# Designing a nanobody against a Bacillaceae thioredoxin family protein

The target is a thioredoxin family protein from Bacillaceae, possibly one domain of a longer chain. Every structure here is a model, and every gain or loss described is calculated rather than measured.

Target sequence: MIQEVNQQQLIQRIFKREQAVIFFHTPLCGTCKLANQMLEIALAVFSDQEKPMVLSGNINQMPTTAKQWKVKSVPCLAFLEDGKLVKMLYSFRTVDHIYGEIKKFYK

Starting nanobody: QVQLQESGGGLVQAGGSLRLSCAASGRTSSIDLMGWFRQAPGTEREFVAAIAWSDGSTYYADSVKGRFTISIDKAKNTVYLQMNSLKPEDTAVYYCAAGAVTYSRDGGTYWGQGTQVTVSS

Predicted starting complex, target first:
């Protein structure tokens, strides 16, 4: 499922060279709520054996990451490989698009 | 290439203080996270503290909050860890870490070779 992380937890994952997909949002963001629903539906398509790790973060509580990754807006998906930001998606488009992007990244 | 050199470790009695230094030669702007980790024998390397180079924001493990202070000297490309009120459980090899945070050729996380800190009771 989707696991919530705070600023310190994300920093530790960066140092540990982790791979993850991170959904950034803010409170009272209607488009974030829609994007989260699309993300949940996309993740439900994966089998339990293939279920990827997806993290969620309130960007207002993560100012260091917002600045370092130059996060322009929410909602967005950030793709972390070897502890580094390698891709940022701001356009969620469709459930199929989200599923495809996540599946491609974890392949 | 970033090279990290720790210094300042040693033997100290419980309640004492030490200041660790980490010289970060070759650091570029893509490497904006600096930190300290520690590892006792038979354990995993654990997070101690981190600082964002650009704005000075700091983060601490709960076990060291109020006792340890991370800081930077940008002119010397050096990160410090001031360790006060040391306890025997702080005994470990302390590693400086540097993290590339944006898409770059810098290759992720860099580690120093470590400096031993031993706190006797």
């Amino acid at each position: 499922m989707i696991q919530e992380v705070n600023q310190q937890q994300l920093i530790q994952r960066i140092f540990k060279r982790e791979q993850a997909v991170i959904f950034f949002h803010t409170p009272l963001c209607g488009t974030c709520k829609l994007a989260n629903q699309m993300l949940e539906i996309a993740l439900a398509v994966f089998s339990d054996q293939e279920k990827p790790m997806v993290l969620s973060g309130n960007i207002n509580q993560m100012p260091t990451t917002a600045k370092q990754w130059k996060v322009k807006s929410v909602p967005c998906l950030a793709f972390l490989e070897d502890g580094k930001l390698v891709k940022m998606l701001y356009s969620f488009r469709t459930v199929d698009h989200i599923y495809g992007e996540i599946k491609k990244f974890y392949k | 290439q970033v090279q990290l050199q720790e210094s300042g470790g040693g033997l100290v009695q419980a309640g004492g203080s030490l200041r660790l230094s980490c010289a970060a030669s070759g650091r570029t702007s893509s490497i904006d996270l600096m930190g300290w980790f520690r590892q006792a024998p038979g354990t995993e390397r654990e997070f101690v503290a981190a600082i964002a180079w650009s704005d000075g924001s700091t983060y601490y493990a709960d076990s060291v909050k109020g006792r340890f202070t991370i800081s930077i000297d940008k002119a010397k490309n050096t990160v410090y860890l001031q360790m006060n009120s040391l306890k025997p459980e702080d005994t470990a090899v302390y590693y400086c870490a540097a993290g590339a945070v944006t898409y770059s050729r810098d290759g992720g996380t860099y580690w120093g070779q470590g400096t031993q800190v031993t706190v006797s009771s």

Residues are numbered sequentially along each chain, without an antibody numbering scheme. The site on the target spans a helix carrying Gln7, Gln8, Ile11, Gln12, Ile14 and Phe15, the loop residue Arg17, a helical stretch with Thr64, Gln68 and Trp69, and a strand with Lys84 and Leu85.

The nanobody meets this surface with all three CDR loops and with its framework residues Phe37 and Phe47. Each mutant is built from, and compared with, the working design, meaning the best so far.

## L33N + Y103P + T109V

What happens when CDR1 gains an amide while CDR3 takes a proline and a valine? Predicted affinity increases, and this mutant becomes the working design.

Binder Asn33 gives up leucine's contacts with target Ile11 and Ile14, but stays against Phe15 and hydrogen-bonds to Gln68. Pro103 rests on target Leu85, though it cannot donate a backbone hydrogen bond and tyrosine's pairing there is lost. Val109 loses threonine's bonds to the backbone of target Ile14 and Phe15, keeps its fit against Phe15 and Arg17, and bonds to Arg17 through its own backbone. Any of these exchanges could supply the gain.

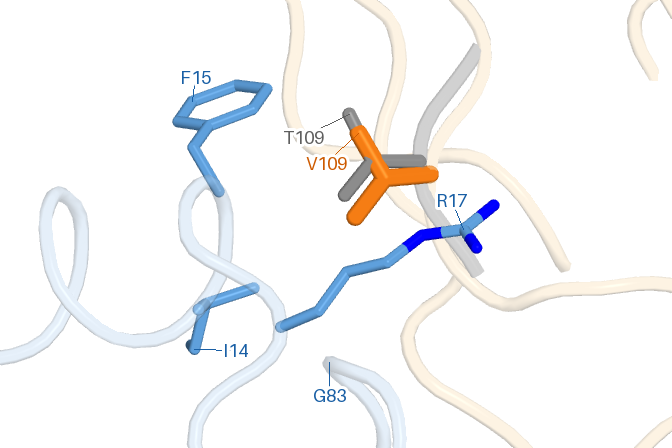
T109V beside target Ile14, Phe15, Arg17 and Gly83, with the old side chain gray, the new one orange and target residues blue. Dashes in these pictures mark polar contacts in a single prediction; a bond that most other predictions lack is treated as absent in the text.

## A50W + A97V + V109Q

How do larger side chains in CDR2 and CDR3 fare? The calculation strongly disfavors them and finds no reliable binding arrangement.

Binder Ala50, Ala97 and Val109 all lie at or near target Phe15. Added bulk may crowd that ring, and glutamine makes a nonpolar contact polar, but there is no dependable model to check this against.

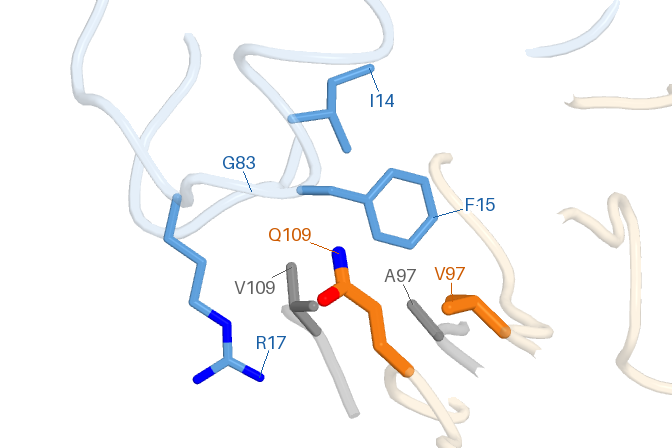
V109Q and A97V with target Ile14, Phe15, Arg17 and Gly83.

## Y59Q + A98M + S104W

What if CDR2 loses an aromatic ring and CDR3 gains two large side chains? Predicted affinity falls sharply, with no trustworthy placement of the nanobody.

In the working design, binder Tyr59 covers target Gln7, Gln8, Ile11 and Thr64, a patch that glutamine would probably cover less well. Met98 and Trp104 could also disturb CDR3, where Ser104 has a backbone hydrogen bond to target Lys84.

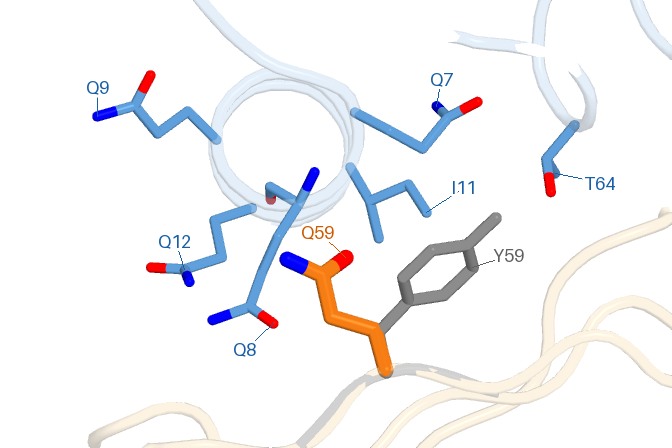
Y59Q overlaid on the working design's pose, with target Gln7, Gln8, Ile11 and Thr64.

## G99R + A100L + T102Y

Does enlarging three neighboring CDR3 residues help? The mutant is heavily disfavored by the calculation, which cannot settle on a convincing complex.

Binder Gly99 only grazes target Phe15, while Ala100 and Thr102 skim the stretch from target Gly83 to Leu85. Light contact need not mean spare room, and the larger residues may not fit.

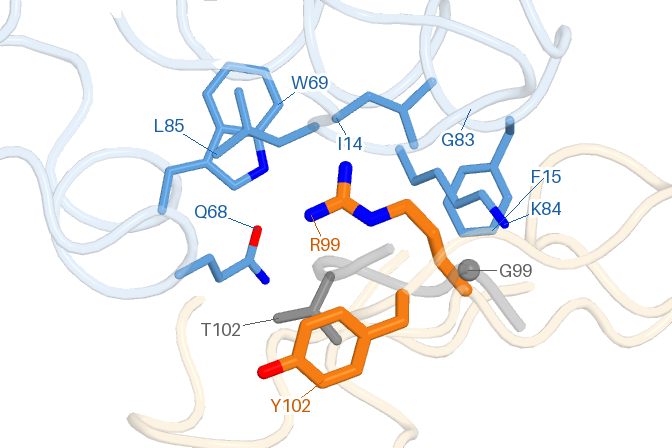
G99R and T102Y overlaid on the working design's pose, near target Phe15, Trp69, Lys84 and Leu85.

## Y59W + G99A + T102S

What comes of a broader ring in CDR2 and a methyl group added and removed in CDR3? The calculation favors this mutant, and it replaces the working design.

Binder Trp59 covers the same patch as tyrosine but loses the hydrogen bond to target Thr64, which binder Asp55 now bonds to instead. Ala99 sets a methyl against target Phe15, and Ser102 remains peripheral. Binder Val101 also shifts from target Gln68 onto Trp69. Closer nonpolar packing is a plausible source of the gain.

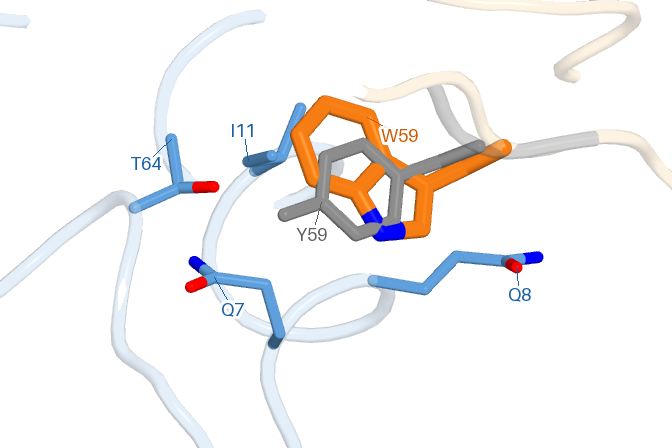
Y59W with target Gln7, Gln8, Ile11 and Thr64.

## S54I + D55E + A100S

How does the design respond to an isoleucine and a longer acid in CDR2, plus a serine in CDR3? Predicted affinity rises, so all three substitutions are carried forward.

Binder Glu55 preserves the hydrogen bond to target Thr64, Ile54 makes no lasting contact, and Ser100 just brushes target Gly83. These contacts explain little, so the benefit may be indirect: binder Val101 now lies against target Leu85, and the backbone of binder Tyr60 bonds to target Gln8.

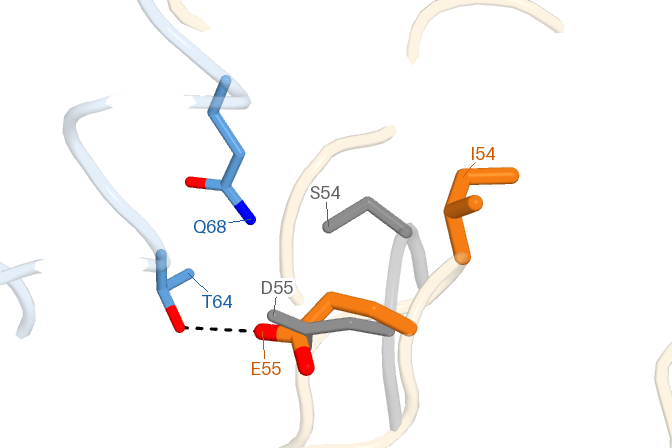
D55E and S54I with target Thr64 and Gln68.

## E55L + A97I + G107A

Is a more hydrophobic set of CDR2 and CDR3 residues an advantage? Predicted affinity decreases steeply, leaving the working design in place.

Binder Leu55 touches target Thr64 and Lys67 but cannot hydrogen-bond through its side chain. Ile97 still meets target Phe15, and Ala107 presses on Lys84 while binder Ser104 loses its bond to that lysine. The added packing apparently fails to repay the lost polar contacts.

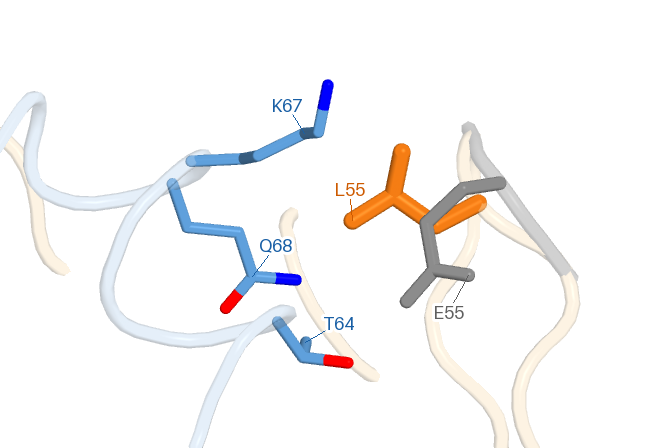
E55L with target Thr64, Lys67 and Gln68.

## V101T + G108M + V109A

What follows from replacing both CDR3 valines and putting methionine in place of a glycine? The calculation disfavors the result by a wide margin.

Binder Thr101 hydrogen-bonds to target Trp69 and keeps the backbone pairing with Leu85, but no longer packs against that leucine. Ala109 offers target Phe15 and Arg17 less surface and loses the backbone bond to Arg17. Met108 gains little contact and may restrict the loop. A new hydrogen bond does not guarantee a better design.

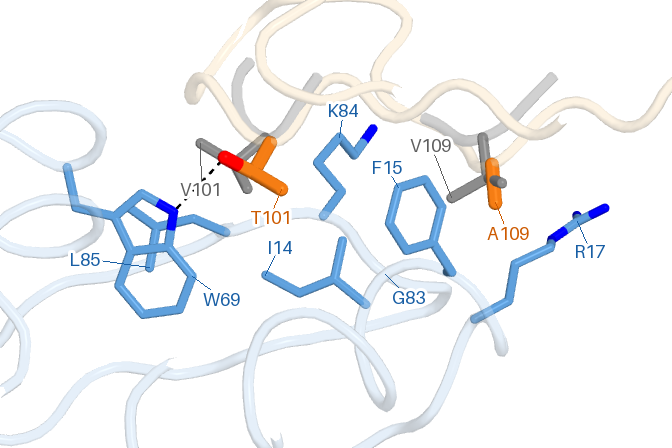
V101T and V109A among target Ile14, Phe15, Arg17, Trp69 and Leu85.

## D32E + A99V + S100H

Does a longer CDR1 acid combine well with two larger CDR3 residues? Predicted affinity decreases.

Binder Glu32 stays against target Gln68 but loses its backbone bond. Val99 reaches target Ile14 as well as Phe15, and His100 finds no steady partner. Next door, binder Val101 loses its hold on target Trp69 and Leu85, backbone pairing included, which suggests that the extra bulk displaces the loop.

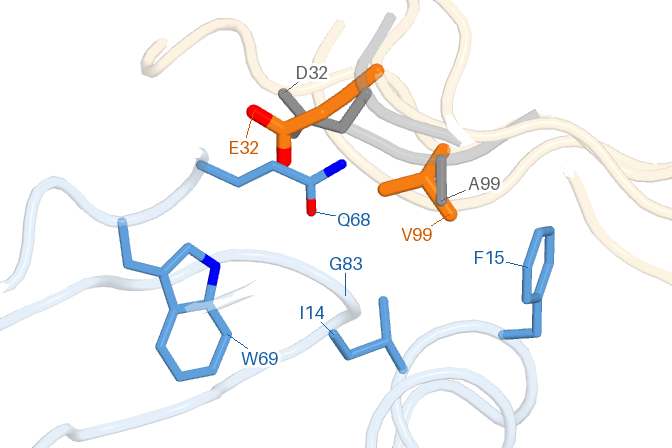
A99V and D32E with target Ile14, Phe15, Gln68 and Trp69.

## G35S + G107R + V109I

What is the effect of replacing a glycine in each of CDR1 and CDR3 and lengthening a valine? This mutant is disfavored by the calculation.

Binder Ser35 meets target Phe15, and Ile109 extends its reach to Ile14 and Gly83. Arg107 brings a positive charge near target Lys84, whose backbone-mediated bond from binder Ser104 passes to binder Arg105. Charge repulsion or loop strain might contribute, but the contacts do not clearly explain the decline.

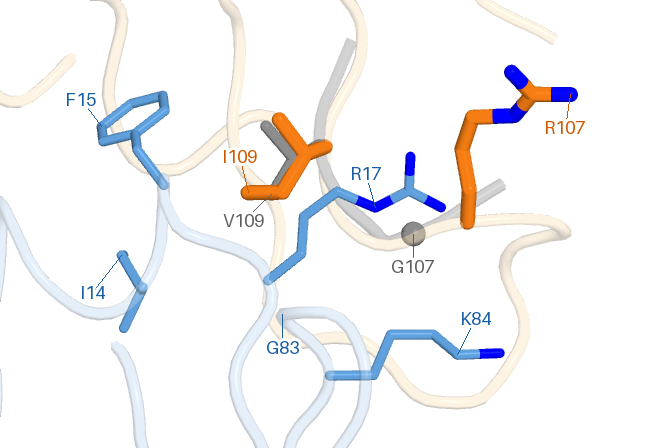
V109I and G107R with target Ile14, Phe15, Arg17, Gly83 and Lys84.

## D32E + S104D + G108L

How does the longer CDR1 acid fare alongside an aspartate and a leucine in CDR3? A large drop in predicted affinity follows.

This time binder Glu32 keeps both kinds of contact with target Gln68. Asp104 trades the backbone bond to target Lys84 for a salt bridge with Lys70, Leu108 has no stable partner, and binder Val101 stops packing against target Leu85. A rearranged CDR3 seems the likelier cause.

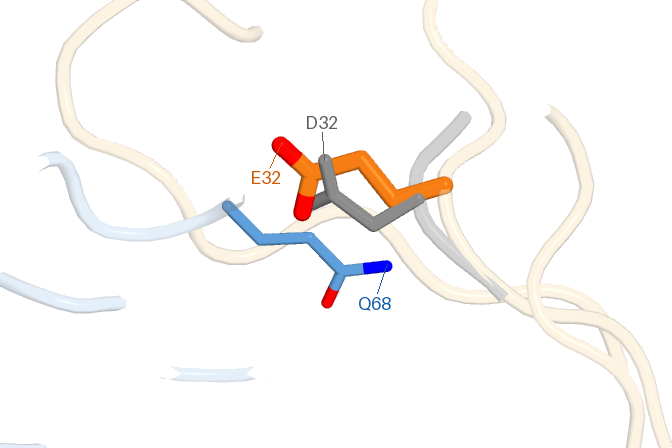
D32E beside target Gln68.

## A98W + A99L + P103I

Do three large hydrophobic residues suit CDR3? The calculation strongly disfavors the combination.

Binder Trp98 hardly reaches target Phe15 despite its size, Leu99 spreads over Ile14, Phe15 and Gly83, and Ile103 meets Val86. The contacts reveal no clear defect, although crowding or the loss of proline's rigidity could matter.

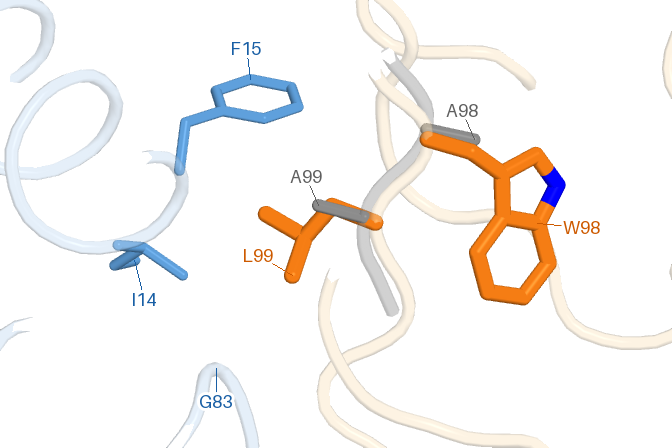
A99L and A98W with target Ile14, Phe15 and Gly83.

## G35S + S57P + G108N

What about a serine in CDR1, a proline in CDR2 and an asparagine in CDR3? Predicted affinity ends up far below that of the working design.

Binder Ser35 again touches target Phe15, Pro57 stays at the fringe of Thr64, and Asn108 leans on Lys84. No contact loss accounts for the result. Removing two glycines and adding a proline may constrain the backbone unfavorably.

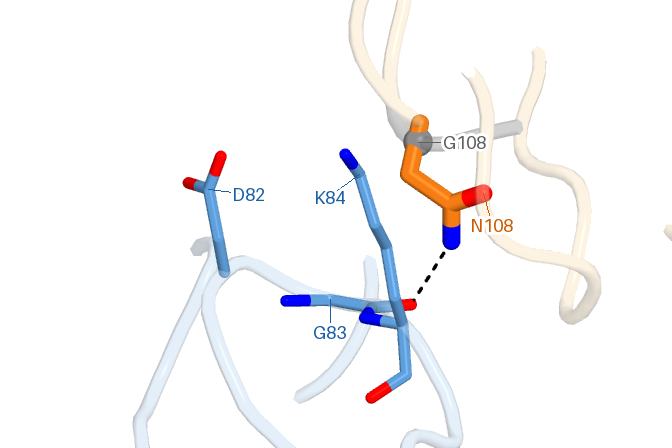
G108N with target Asp82, Gly83 and Lys84.

## D32G + G35R + S57D

What if CDR1 loses an acid and gains an arginine, while CDR2 gains an acid? The mutant is heavily disfavored by the calculation.

The nanobody adopts a different pose, with its Arg35 against target Ile41, Asp57 against Leu34 and Gly32 near Gln37. Arginine may be too large for the space beside target Phe15, and the grip of binder Asp32 on target Gln68 is gone.

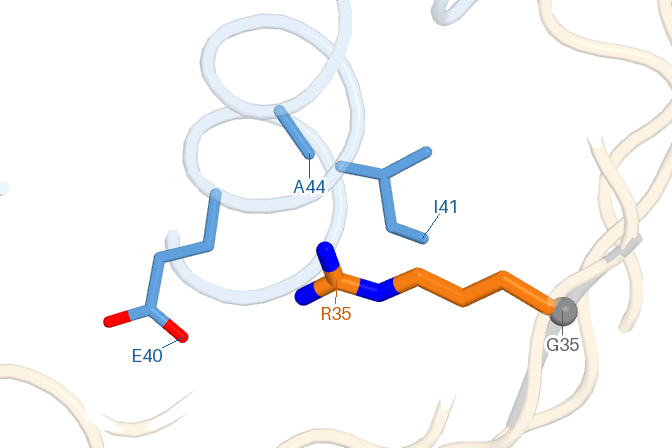
G35R with target Glu40, Ile41 and Ala44, with the old and new binders overlaid.

## D32N + P103Y + S104L

How does restoring the original CDR3 tyrosine work out, together with a neighboring leucine and a neutral amide in CDR1? Predicted affinity decreases greatly.

Binder Asn32 preserves the contacts with target Gln68, and Tyr103 lies against Leu85 and Met88. However, Leu104 loses the bond to target Lys84, and binder Val101 loses its backbone pairing with Leu85. The loop appears to have slipped along the target strand.

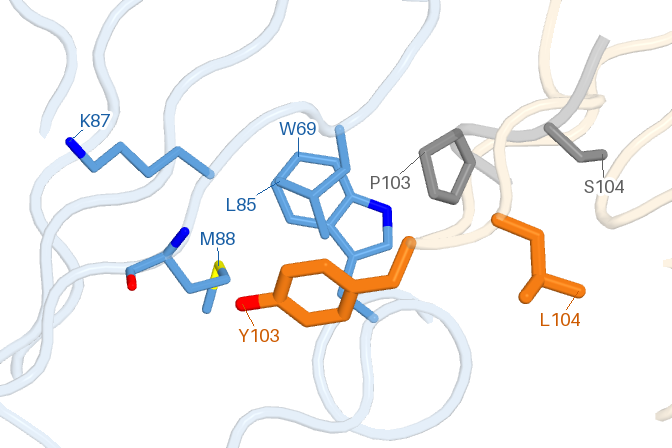
P103Y and S104L with target Trp69, Leu85, Lys87 and Met88, with the old and new binders overlaid.

## E55N + V101N + P103F

What do an asparagine in CDR2 and an asparagine and phenylalanine in CDR3 achieve? The calculation disfavors them.

Binder Asn55 still hydrogen-bonds to target Thr64. Polar Asn101 withdraws from target Trp69 and Leu85, while Phe103 moves onto them and binder Ser102 bonds to the Leu85 backbone. These replacements may only partly make up for the valine.

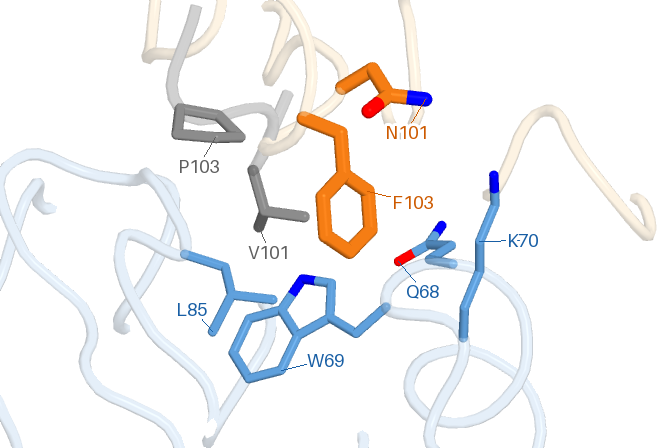
V101N and P103F with target Gln68, Trp69, Lys70 and Leu85, with the old and new binders overlaid.

## A50G + S104G + G107L

What happens when CDR2 and CDR3 each gain a glycine and an existing CDR3 glycine becomes leucine? Predicted affinity falls a long way.

Binder Gly50 loses alanine's light touch on target Ile11 and Phe15, Gly104 loses the bond to Lys84, and Leu107 merely grazes that lysine. Because the lost bond comes from the backbone, a change in loop shape is a reasonable explanation.

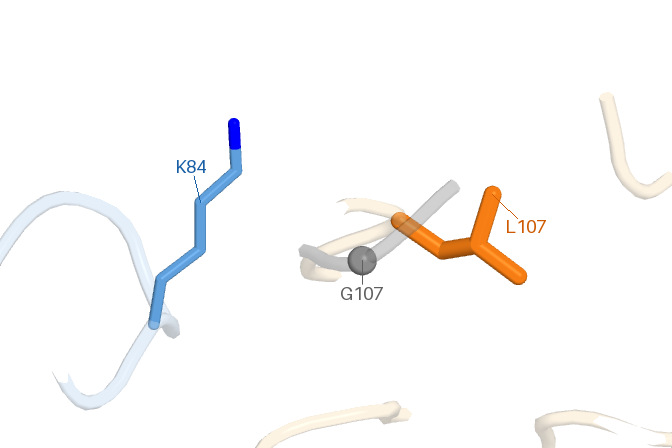
G107L beside target Lys84.

## What the predictions favor at this site

The best design carries L33N + S54I + D55E + Y59W + G99A + A100S + T102S + Y103P + T109V. Its predicted affinity is far above that of the start, and its interface is modelled with confidence.

Final nanobody: QVQLQESGGGLVQAGGSLRLSCAASGRTSSIDNMGWFRQAPGTEREFVAAIAWIEGSTWYADSVKGRFTISIDKAKNTVYLQMNSLKPEDTAVYYCAAASVSPSRDGGVYWGQGTQVTVSS

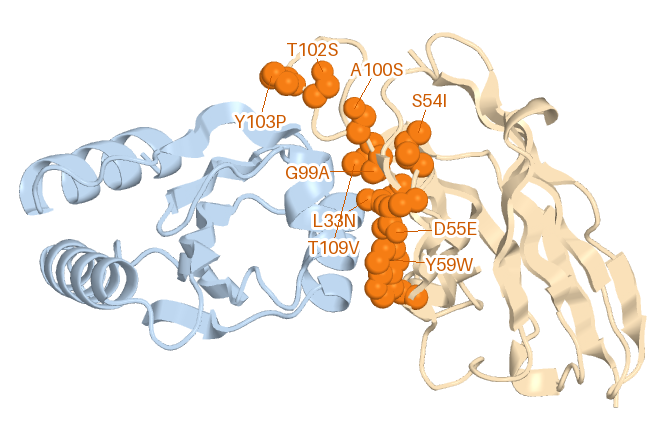
The final complex, with the target pale blue, the binder pale orange and side chains that differ from the start as orange spheres.

Since substitutions always come in groups, preferences at single positions remain inferences. The predictions favor a close-fitting surround for target Phe15, made of binder Asn33, Phe37, Ala97, Ala99 and Val109. Along the same helix they favor aromatic cover, with binder Phe47 on target Gln8 and Gln12, and Trp59 across Gln7, Gln8, Ile11 and Thr64.

Polar partners suit target Thr64 and Gln68: a hydrogen-bonding side chain at binder position 55 for the former, and Asp32 and Asn33 for the latter. In CDR3, the calculation prefers a compact hydrophobic residue, Val101, against target Trp69 and Leu85, along with backbone bonds from binder Val101, Ser104 and Val109 to target Leu85, Lys84 and Arg17.

The predictions argue against side chains larger than alanine at binder positions 97 to 99, polar residues at 101, and replacing Ser104 or the glycines at 35, 107 and 108. Every mutant containing such a change is disfavored, even when it adds new contacts.